User: A loop tyrosine, with a phenylalanine beside it, marks an otherwise mostly helical site on a DUF86 domain-containing protein from Ignavibacteriota.

Target: MKLDDRIRIQHIVDAAEEALSFVAGVEEKDFSQNRMIILSVIKDIEIIGEAASRISEETKLKYSDIPWKDIVGMRNRLIHSYFDVDIKLVWNTTRNNLPLLLKSLKKILSYSK

Starting minibinder: NEIERSFESLMKSLSGNPEIARLLREFQREYEEFMKVFNDPSSSEEELERYFSRLLDAFFDLFLEIRSSGLKKEKRMLFSLFEAIYDEAQ

Structure prediction before any mutation:
């Protein structure tokens, strides 16, 4: 795996861990009332999508079990603007999807240098 | 105005933290640039979103540094300031 792609995967891991840290011990009702947490998670989701968009097609084909297209398009599915956010979908993406993505990417990083 | 006074208060409170004060000045500059775009009737929705994204980046750079430094009062001041900015931009 190219060094640049490894760095991009590490950025995704770091952003996913940060997003999960913002919701650690937080209930959905509290999340929905906390604009700072919501916007913090959205910025991490944007970092994840941007880093994923820069990963080479060679690497994406090698690890094709990862839904790269969904990850790249994730921000646009969750929000139309910073003032029009699908809060429930952001919550569910963070709580349900990011842990699985994180586990898969950490496994990839453990196989490469 | 209220937002400008909030920037001044936070700047005073952070005067002993030069790197954090630098991040606050960057956040203030991005606020000013965003407001120029926001108040310009010719600005596109895409341009507004781009400048708000820059403002939000500067906010989070500052927030993370304040949080990692344990500056609880300044964290609350920053949250109140950002809420005021967000409300003005709606």
């Amino acid at each position: 795996m190219k060094l640049d792609d490894r760095i991009r995967i590490q950025h995704i891991v770091d952003a996913a861990e940060e997003a999960l840290s913002f919701v650690a011990g937080v209930e959905e009702k509290d999340f929905s009332q906390n604009r700072m947490i919501i916007l913090s998670v959205i910025k991490d989701i944007e970092i994840i999508g941007e880093a994923a968009s820069r990963i080479s097609e060679e690497t994406k084909l090698k690890y094709s079990d990862i839904p790269w297209k969904d990850i790249v398009g994730m921000r646009n599915r969750l929000i139309h603007s910073y003032f029009d956010v699908d809060i429930k979908l952001v919550w569910n993406t963070t709580r349900n999807n990011l842990p699985l993505l994180l586990k898969s990417l950490k496994k990839i990083l453990s196989y490469s240098k | 105005n209220e937002i400008e006074r909030s920037f001044e208060s936070l700047m005073k409170s952070l005067s002993g933290n030069p790197e954090i004060a630098r991040l606050l000045r960057e956040f203030q500059r991005e606020y000013e640039e965003f407001m120029k775009v926001f108040n310009d009737p010719s600005s596109s929705e895409e341009e507004l979103e781009r400048y708000f994204s820059r403002l939000l980046d500067a906010f989070f750079d500052l927030f993370l540094e304040i949080r990692s430094s344990g500056l609880k009062k300044e964290k609350r001041m920053l949250f109140s300031l950002f809420e005021a900015i967000y409300d003005e931009a709606q």

How do they meet?

Expert: The binder's third and fourth helices cover the target's loop residues Tyr82 and Phe83 and its helical Met36 and Leu39, with salt bridges to target Arg35, Lys43 and Arg75. All structures and binding outcomes here are computed, not measured.

User: Take a binder candidate with tryptophan in place of Ser53, tyrosine in place of Phe79 and arginine in place of Tyr86. Good idea or bad?

Expert: Bad idea; predicted binding drops. The original residues touch target Lys43, Met36 and Phe83, respectively, among others. No reliable pose emerges to show which substitution matters.

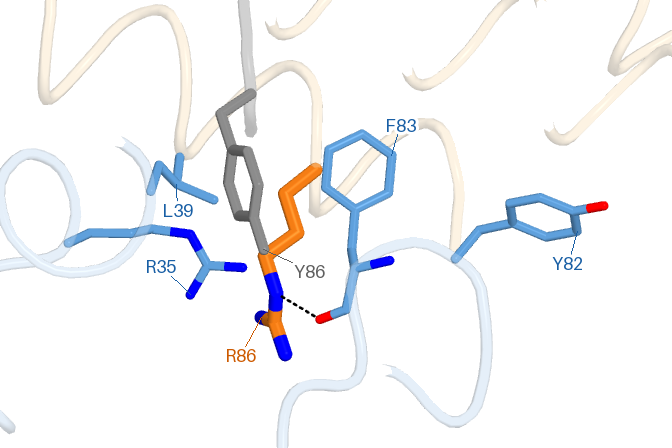
Arginine (orange) in place of binder Tyr86 (gray), with target Arg35, Tyr82 and Phe83 in blue. Here and below, any dashes link polar atoms that lie close in one sampled model; some don't hold up in repeat predictions, and the text doesn't count them.

User: What would you expect from glutamine in place of Tyr86 and glycine in place of Ala89?

Expert: Expect weaker binding. Both original residues lie against target Phe83. The new arrangement is uncertain, but less nonpolar cover and a more flexible fourth helix could contribute.

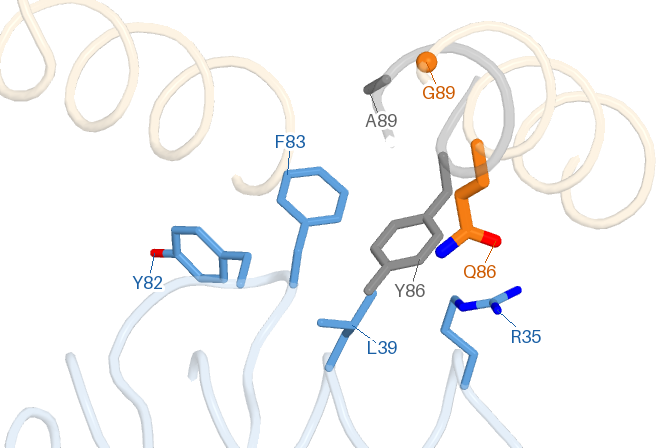
Glutamine and glycine in place of Tyr86 and Ala89, overlaid on the earlier pose near target Arg35 and Phe83.

User: Do glutamine in place of Phe60, leucine in place of Tyr86 and glycine in place of Asp87 leave binding unchanged?

Expert: No, predicted binding falls, with no dependable pose. Binder Asp87 only grazes the target, so losing the rings against target Leu39 and Phe83 seems the likelier cause.

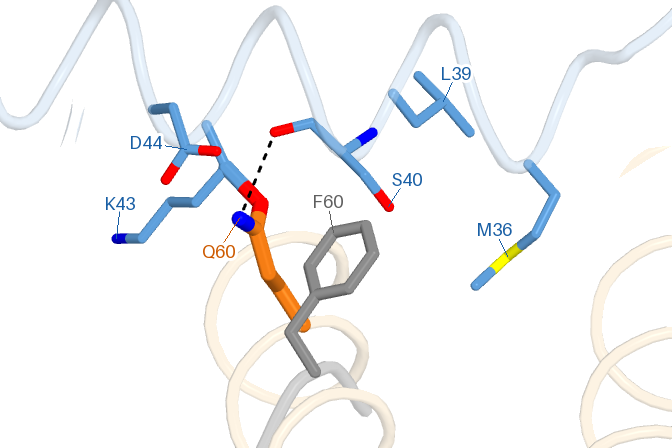
Glutamine in place of Phe60, near target Leu39 and Ser40.

User: Is binding predicted to strengthen with aspartate in place of Phe52 and glutamate in place of Arg67?

Expert: No, it appears weaker, and the placement is unclear. Binder Arg67 has no lasting contact, but Phe52 rests on target Tyr82 and Phe83, probably poor company for a carboxylate.

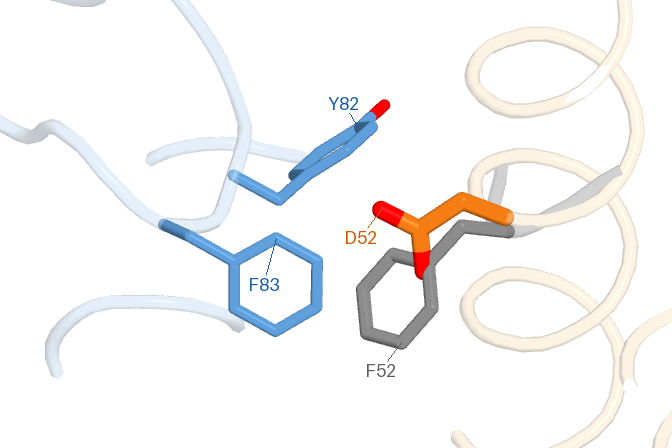
Aspartate in place of Phe52, overlaid on the earlier pose beside target Tyr82 and Phe83.

User: Tyrosine in place of Phe60 and methionine in place of Phe82: good idea or bad?

Expert: Good idea; predicted affinity rises greatly, making this the working design. On the third helix, Phe60 touches target Leu39 and Ser40, whereas tyrosine spans Ser40, Lys43 and Ile47 and hydrogen-bonds to Asp44. Its hydroxyl seems suited to this partly polar patch. Binder position 82 also shifts from target Leu39 to Met36, so neither substitution earns sole credit.

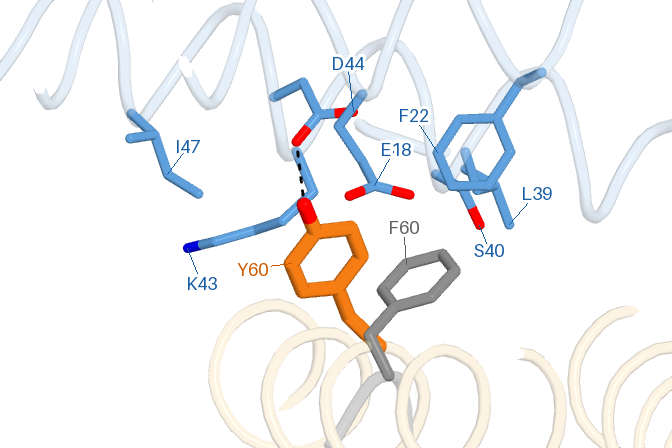
Tyrosine in place of Phe60, among target Ser40, Lys43, Asp44 and Ile47.

User: What should follow from arginine in place of Leu64, asparagine in place of Glu83 and tryptophan in place of Tyr86?

Expert: Expect much weaker binding. Arginine trades packing against target Glu18 and Phe22 for a salt bridge to Glu18, while asparagine gives up the bridge to target Arg35. Binder Tyr60 also loses some packing, which new contacts apparently cannot offset.

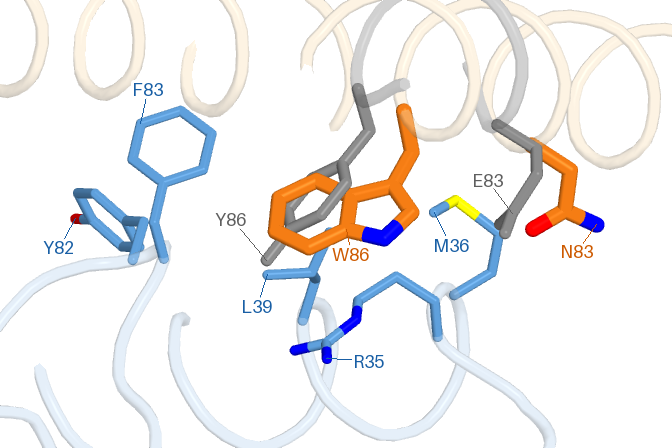
Tryptophan and asparagine in place of Tyr86 and Glu83, near target Arg35, Met36 and Phe83.

User: Does binding hold steady with methionine in place of Phe52 and tryptophan in place of Tyr86?

Expert: No, modelled binding goes down. Both positions still meet the target's aromatic loop, but the hydrogen bond to its Tyr82 backbone disappears, as does binder Asp87's salt bridge to target Arg35. Either loss might matter.

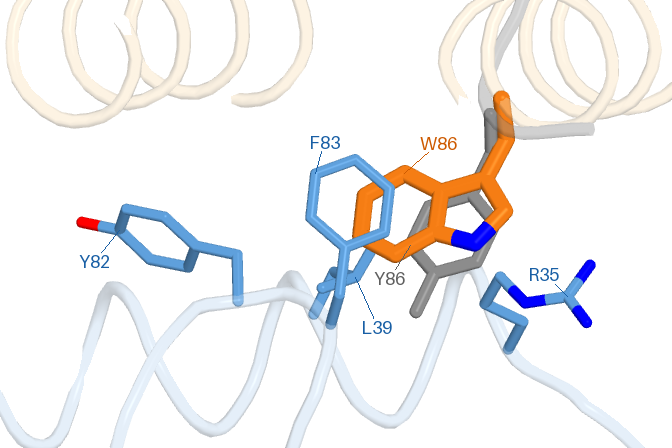
Tryptophan in place of Tyr86, beside target Arg35, Leu39, Tyr82 and Phe83.

User: Is a candidate with proline in place of Phe52 and histidine in place of Tyr60 predicted to bind more strongly?

Expert: No, it appears far weaker and lacks a trustworthy pose. Proline may distort the third helix beside the target loop, and histidine may fall short of target Asp44.

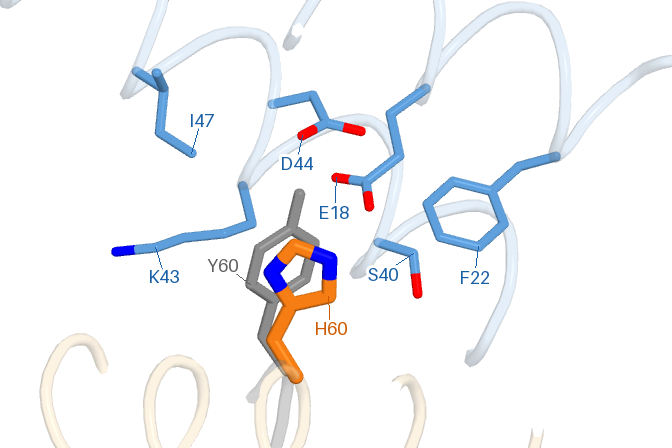
Histidine in place of Tyr60, near target Ser40 and Asp44.

User: Are tryptophan in place of Phe79 and aspartate in place of Glu83 a good idea?

Expert: A bad one; predicted binding drops sharply. Aspartate keeps the salt bridge to target Arg35, while tryptophan keeps target Met36 but exchanges Ile37 for Asn34. Its bulk may shift the binder, whose Arg67 loses a bridge to target Glu18.

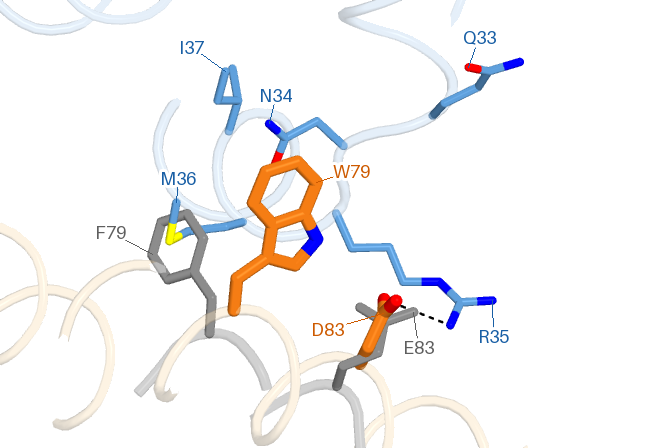
Tryptophan and aspartate in place of Phe79 and Glu83, near target Asn34, Arg35 and Met36.

User: What would you expect from alanine in place of Phe79 and asparagine in place of Glu83?

Expert: Probably stronger binding, and this becomes the working design. Alanine still touches target Met36, and asparagine swaps the salt bridge with target Arg35 for a backbone hydrogen bond. Binder Tyr60 gains a hydrogen bond to target Glu18, and binder Phe34 reaches target Phe83, suggesting that the smaller pair lets the helices settle differently.

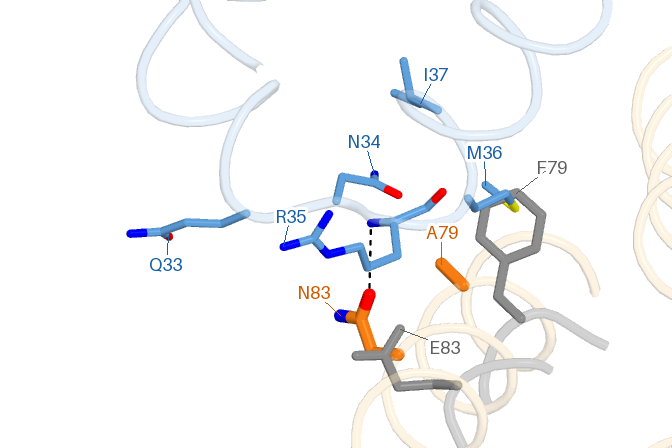
Asparagine and alanine in place of Glu83 and Phe79, beside target Arg35 and Met36.

User: Do proline in place of Glu49 and aspartate in place of Tyr60 leave binding unchanged?

Expert: No, computed binding falls steeply, leaving no reliable pose. Proline cannot reproduce Glu49's hydrogen bond to the target loop, and aspartate would likely repel target Glu18 and Asp44.

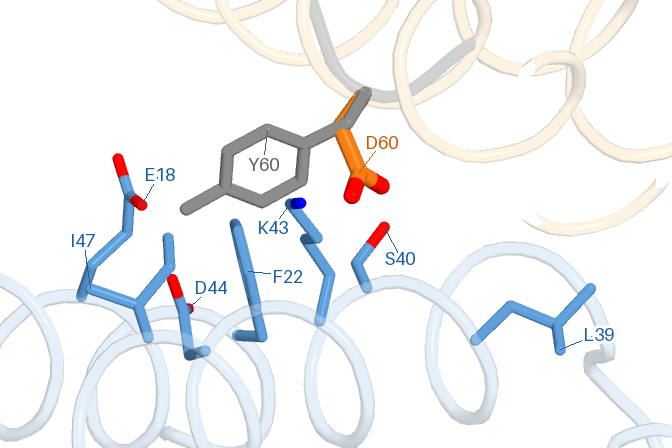
Aspartate in place of Tyr60, overlaid on the earlier pose near target Glu18 and Asp44.

User: Is stronger binding predicted with methionine in place of Glu49 and glycine in place of Asp57?

Expert: No, it appears much weaker. Methionine stays against target Ser81 and Tyr82 but loses the backbone hydrogen bond. Glycine removes the salt bridge to target Lys43 and may loosen the third helix.

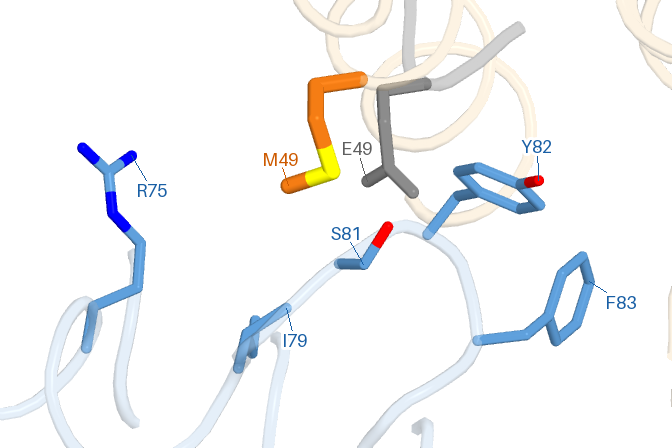
Methionine in place of Glu49, beside target Ser81 and Tyr82.

User: Methionine in place of Leu64 and glutamate in place of Gln90: good idea or bad?

Expert: Bad idea; predicted affinity drops greatly. Position 64 keeps target Phe22 but loses Glu18, binder Met82 leaves target Leu39, and the terminal residue hardly engages either way. These small changes do not readily explain so large a loss.

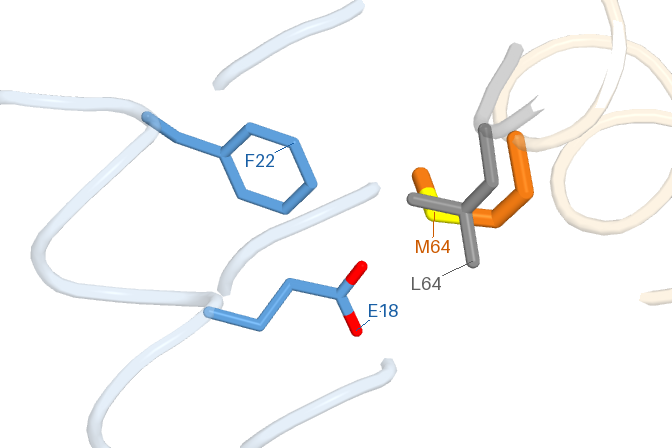
Methionine in place of Leu64, near target Glu18 and Phe22.

User: What should I expect with threonine in place of Asn83 and aspartate in place of Tyr86?

Expert: Expect far weaker binding. Threonine loses the hold on target Arg35's backbone. Aspartate forms a salt bridge with that arginine but abandons target Tyr82 and Phe83, so charge pairing seems insufficient compensation.

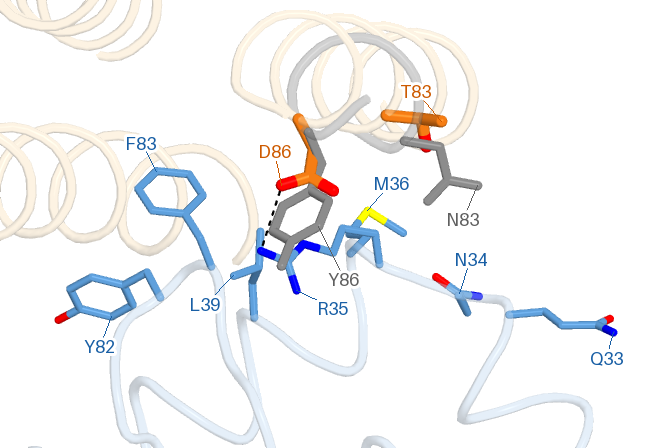
Aspartate and threonine in place of Tyr86 and Asn83, near target Arg35 and Phe83.

User: Is binding unchanged by arginine in place of Asp57 and phenylalanine in place of Tyr60?

Expert: No, predicted binding plunges, and the pose is uncertain. Arginine would face the like-charged target Lys43, while phenylalanine lacks the hydroxyl that bonds to target Glu18 and Asp44.

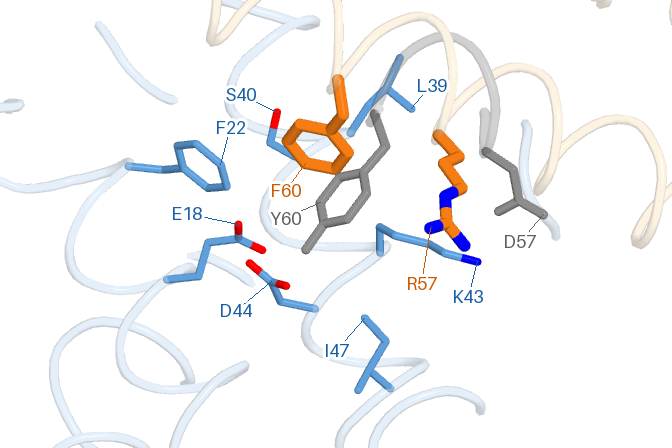
Phenylalanine and arginine in place of Tyr60 and Asp57, near target Glu18, Lys43 and Asp44.

User: Are tyrosine in place of Leu56 and arginine in place of Lys75 predicted to strengthen binding?

Expert: No, it appears far weaker. Tyrosine gains hydrogen bonds to target Ser40 but leaves target Tyr82, and arginine loses target Met36. Binder Phe63 also parts from Ser40, hinting at crowding by the new ring.

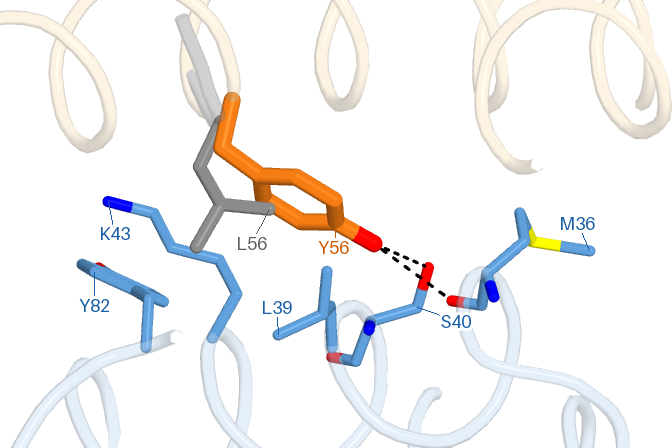
Tyrosine in place of Leu56, among target Leu39, Ser40 and Lys43.

User: Good idea or bad: leucine in place of Phe52, arginine in place of Phe63 and methionine in place of Asn83?

Expert: Bad idea; modelled binding drops sharply, without a credible pose. Arginine would bring charge against nonpolar target Phe22 and Met36. The other substitutions remove a ring from beside the target loop and an amide from beside target Arg35.

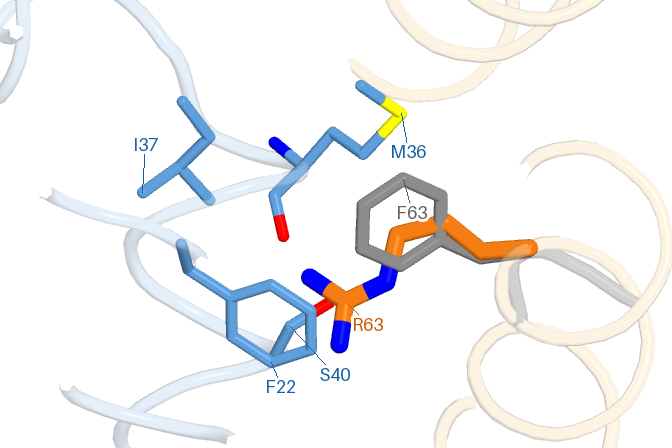
Arginine in place of Phe63, overlaid on the earlier pose near target Phe22 and Met36.

User: What would you expect from valine in place of Leu56, leucine in place of Phe59 and tryptophan in place of Tyr86?

Expert: Expect stronger binding; this candidate becomes the working design. Valine retains target Leu39 and Tyr82, while leucine keeps target Met36 and adds Leu39. Tryptophan covers target Arg35 and Phe83 without tyrosine's hydrogen bond. It also appears in two losing candidates, so its value may depend on the accompanying substitutions.

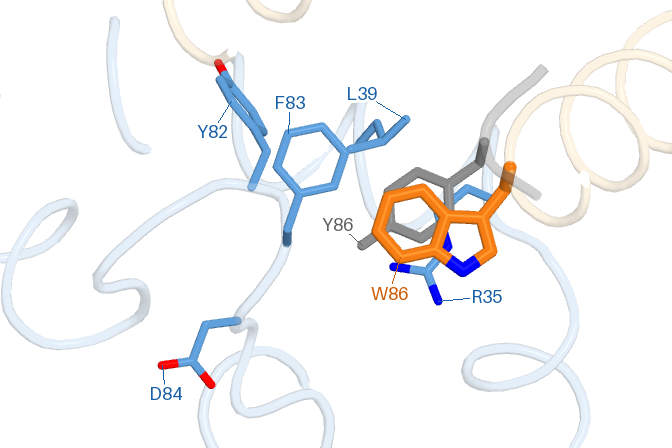
Tryptophan in place of Tyr86, near target Arg35 and Phe83.

User: Which design comes out best?

Expert: This last one, predicted to bind far more strongly than the start: NEIERSFESLMKSLSGNPEIARLLREFQREYEEFMKVFNDPSSSEEELERYFSRLVDALYDLFLEIRSSGLKKEKRMLASLMNAIWDEAQ

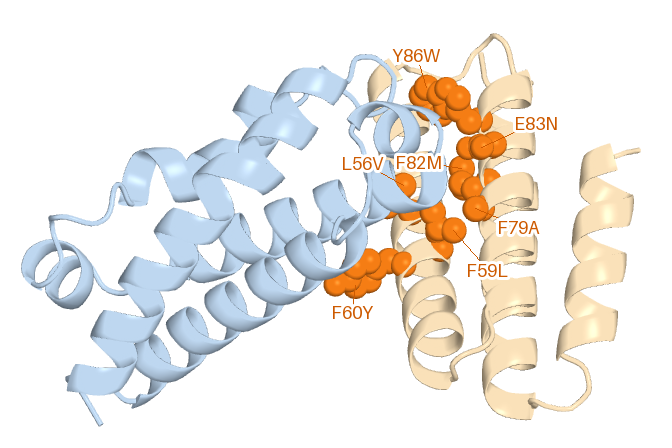
The final complex, with the target pale blue, the binder pale orange and substituted side chains as orange spheres.

User: What does this target want from a binder?

Expert: The predictions favor tyrosine at binder position 60, bonding to target Glu18 and Asp44, and aromatic rings at 52 and 86 against the target loop. They favor nonpolar side chains at 56, 59, 63, 64, 79 and 82 over target Phe22, Met36 and Leu39, kept compact at 56 and 79. Around these, binder Glu49 bonds to the loop, Asp57 pairs with target Lys43, and Asn83 holds the backbone of target Gln33 and Arg35.

They disfavor proline or glycine in the contacting helices, charges replacing interface rings, and added bulk at 56 or 79. Because every candidate combines substitutions, each single-position preference remains an inference.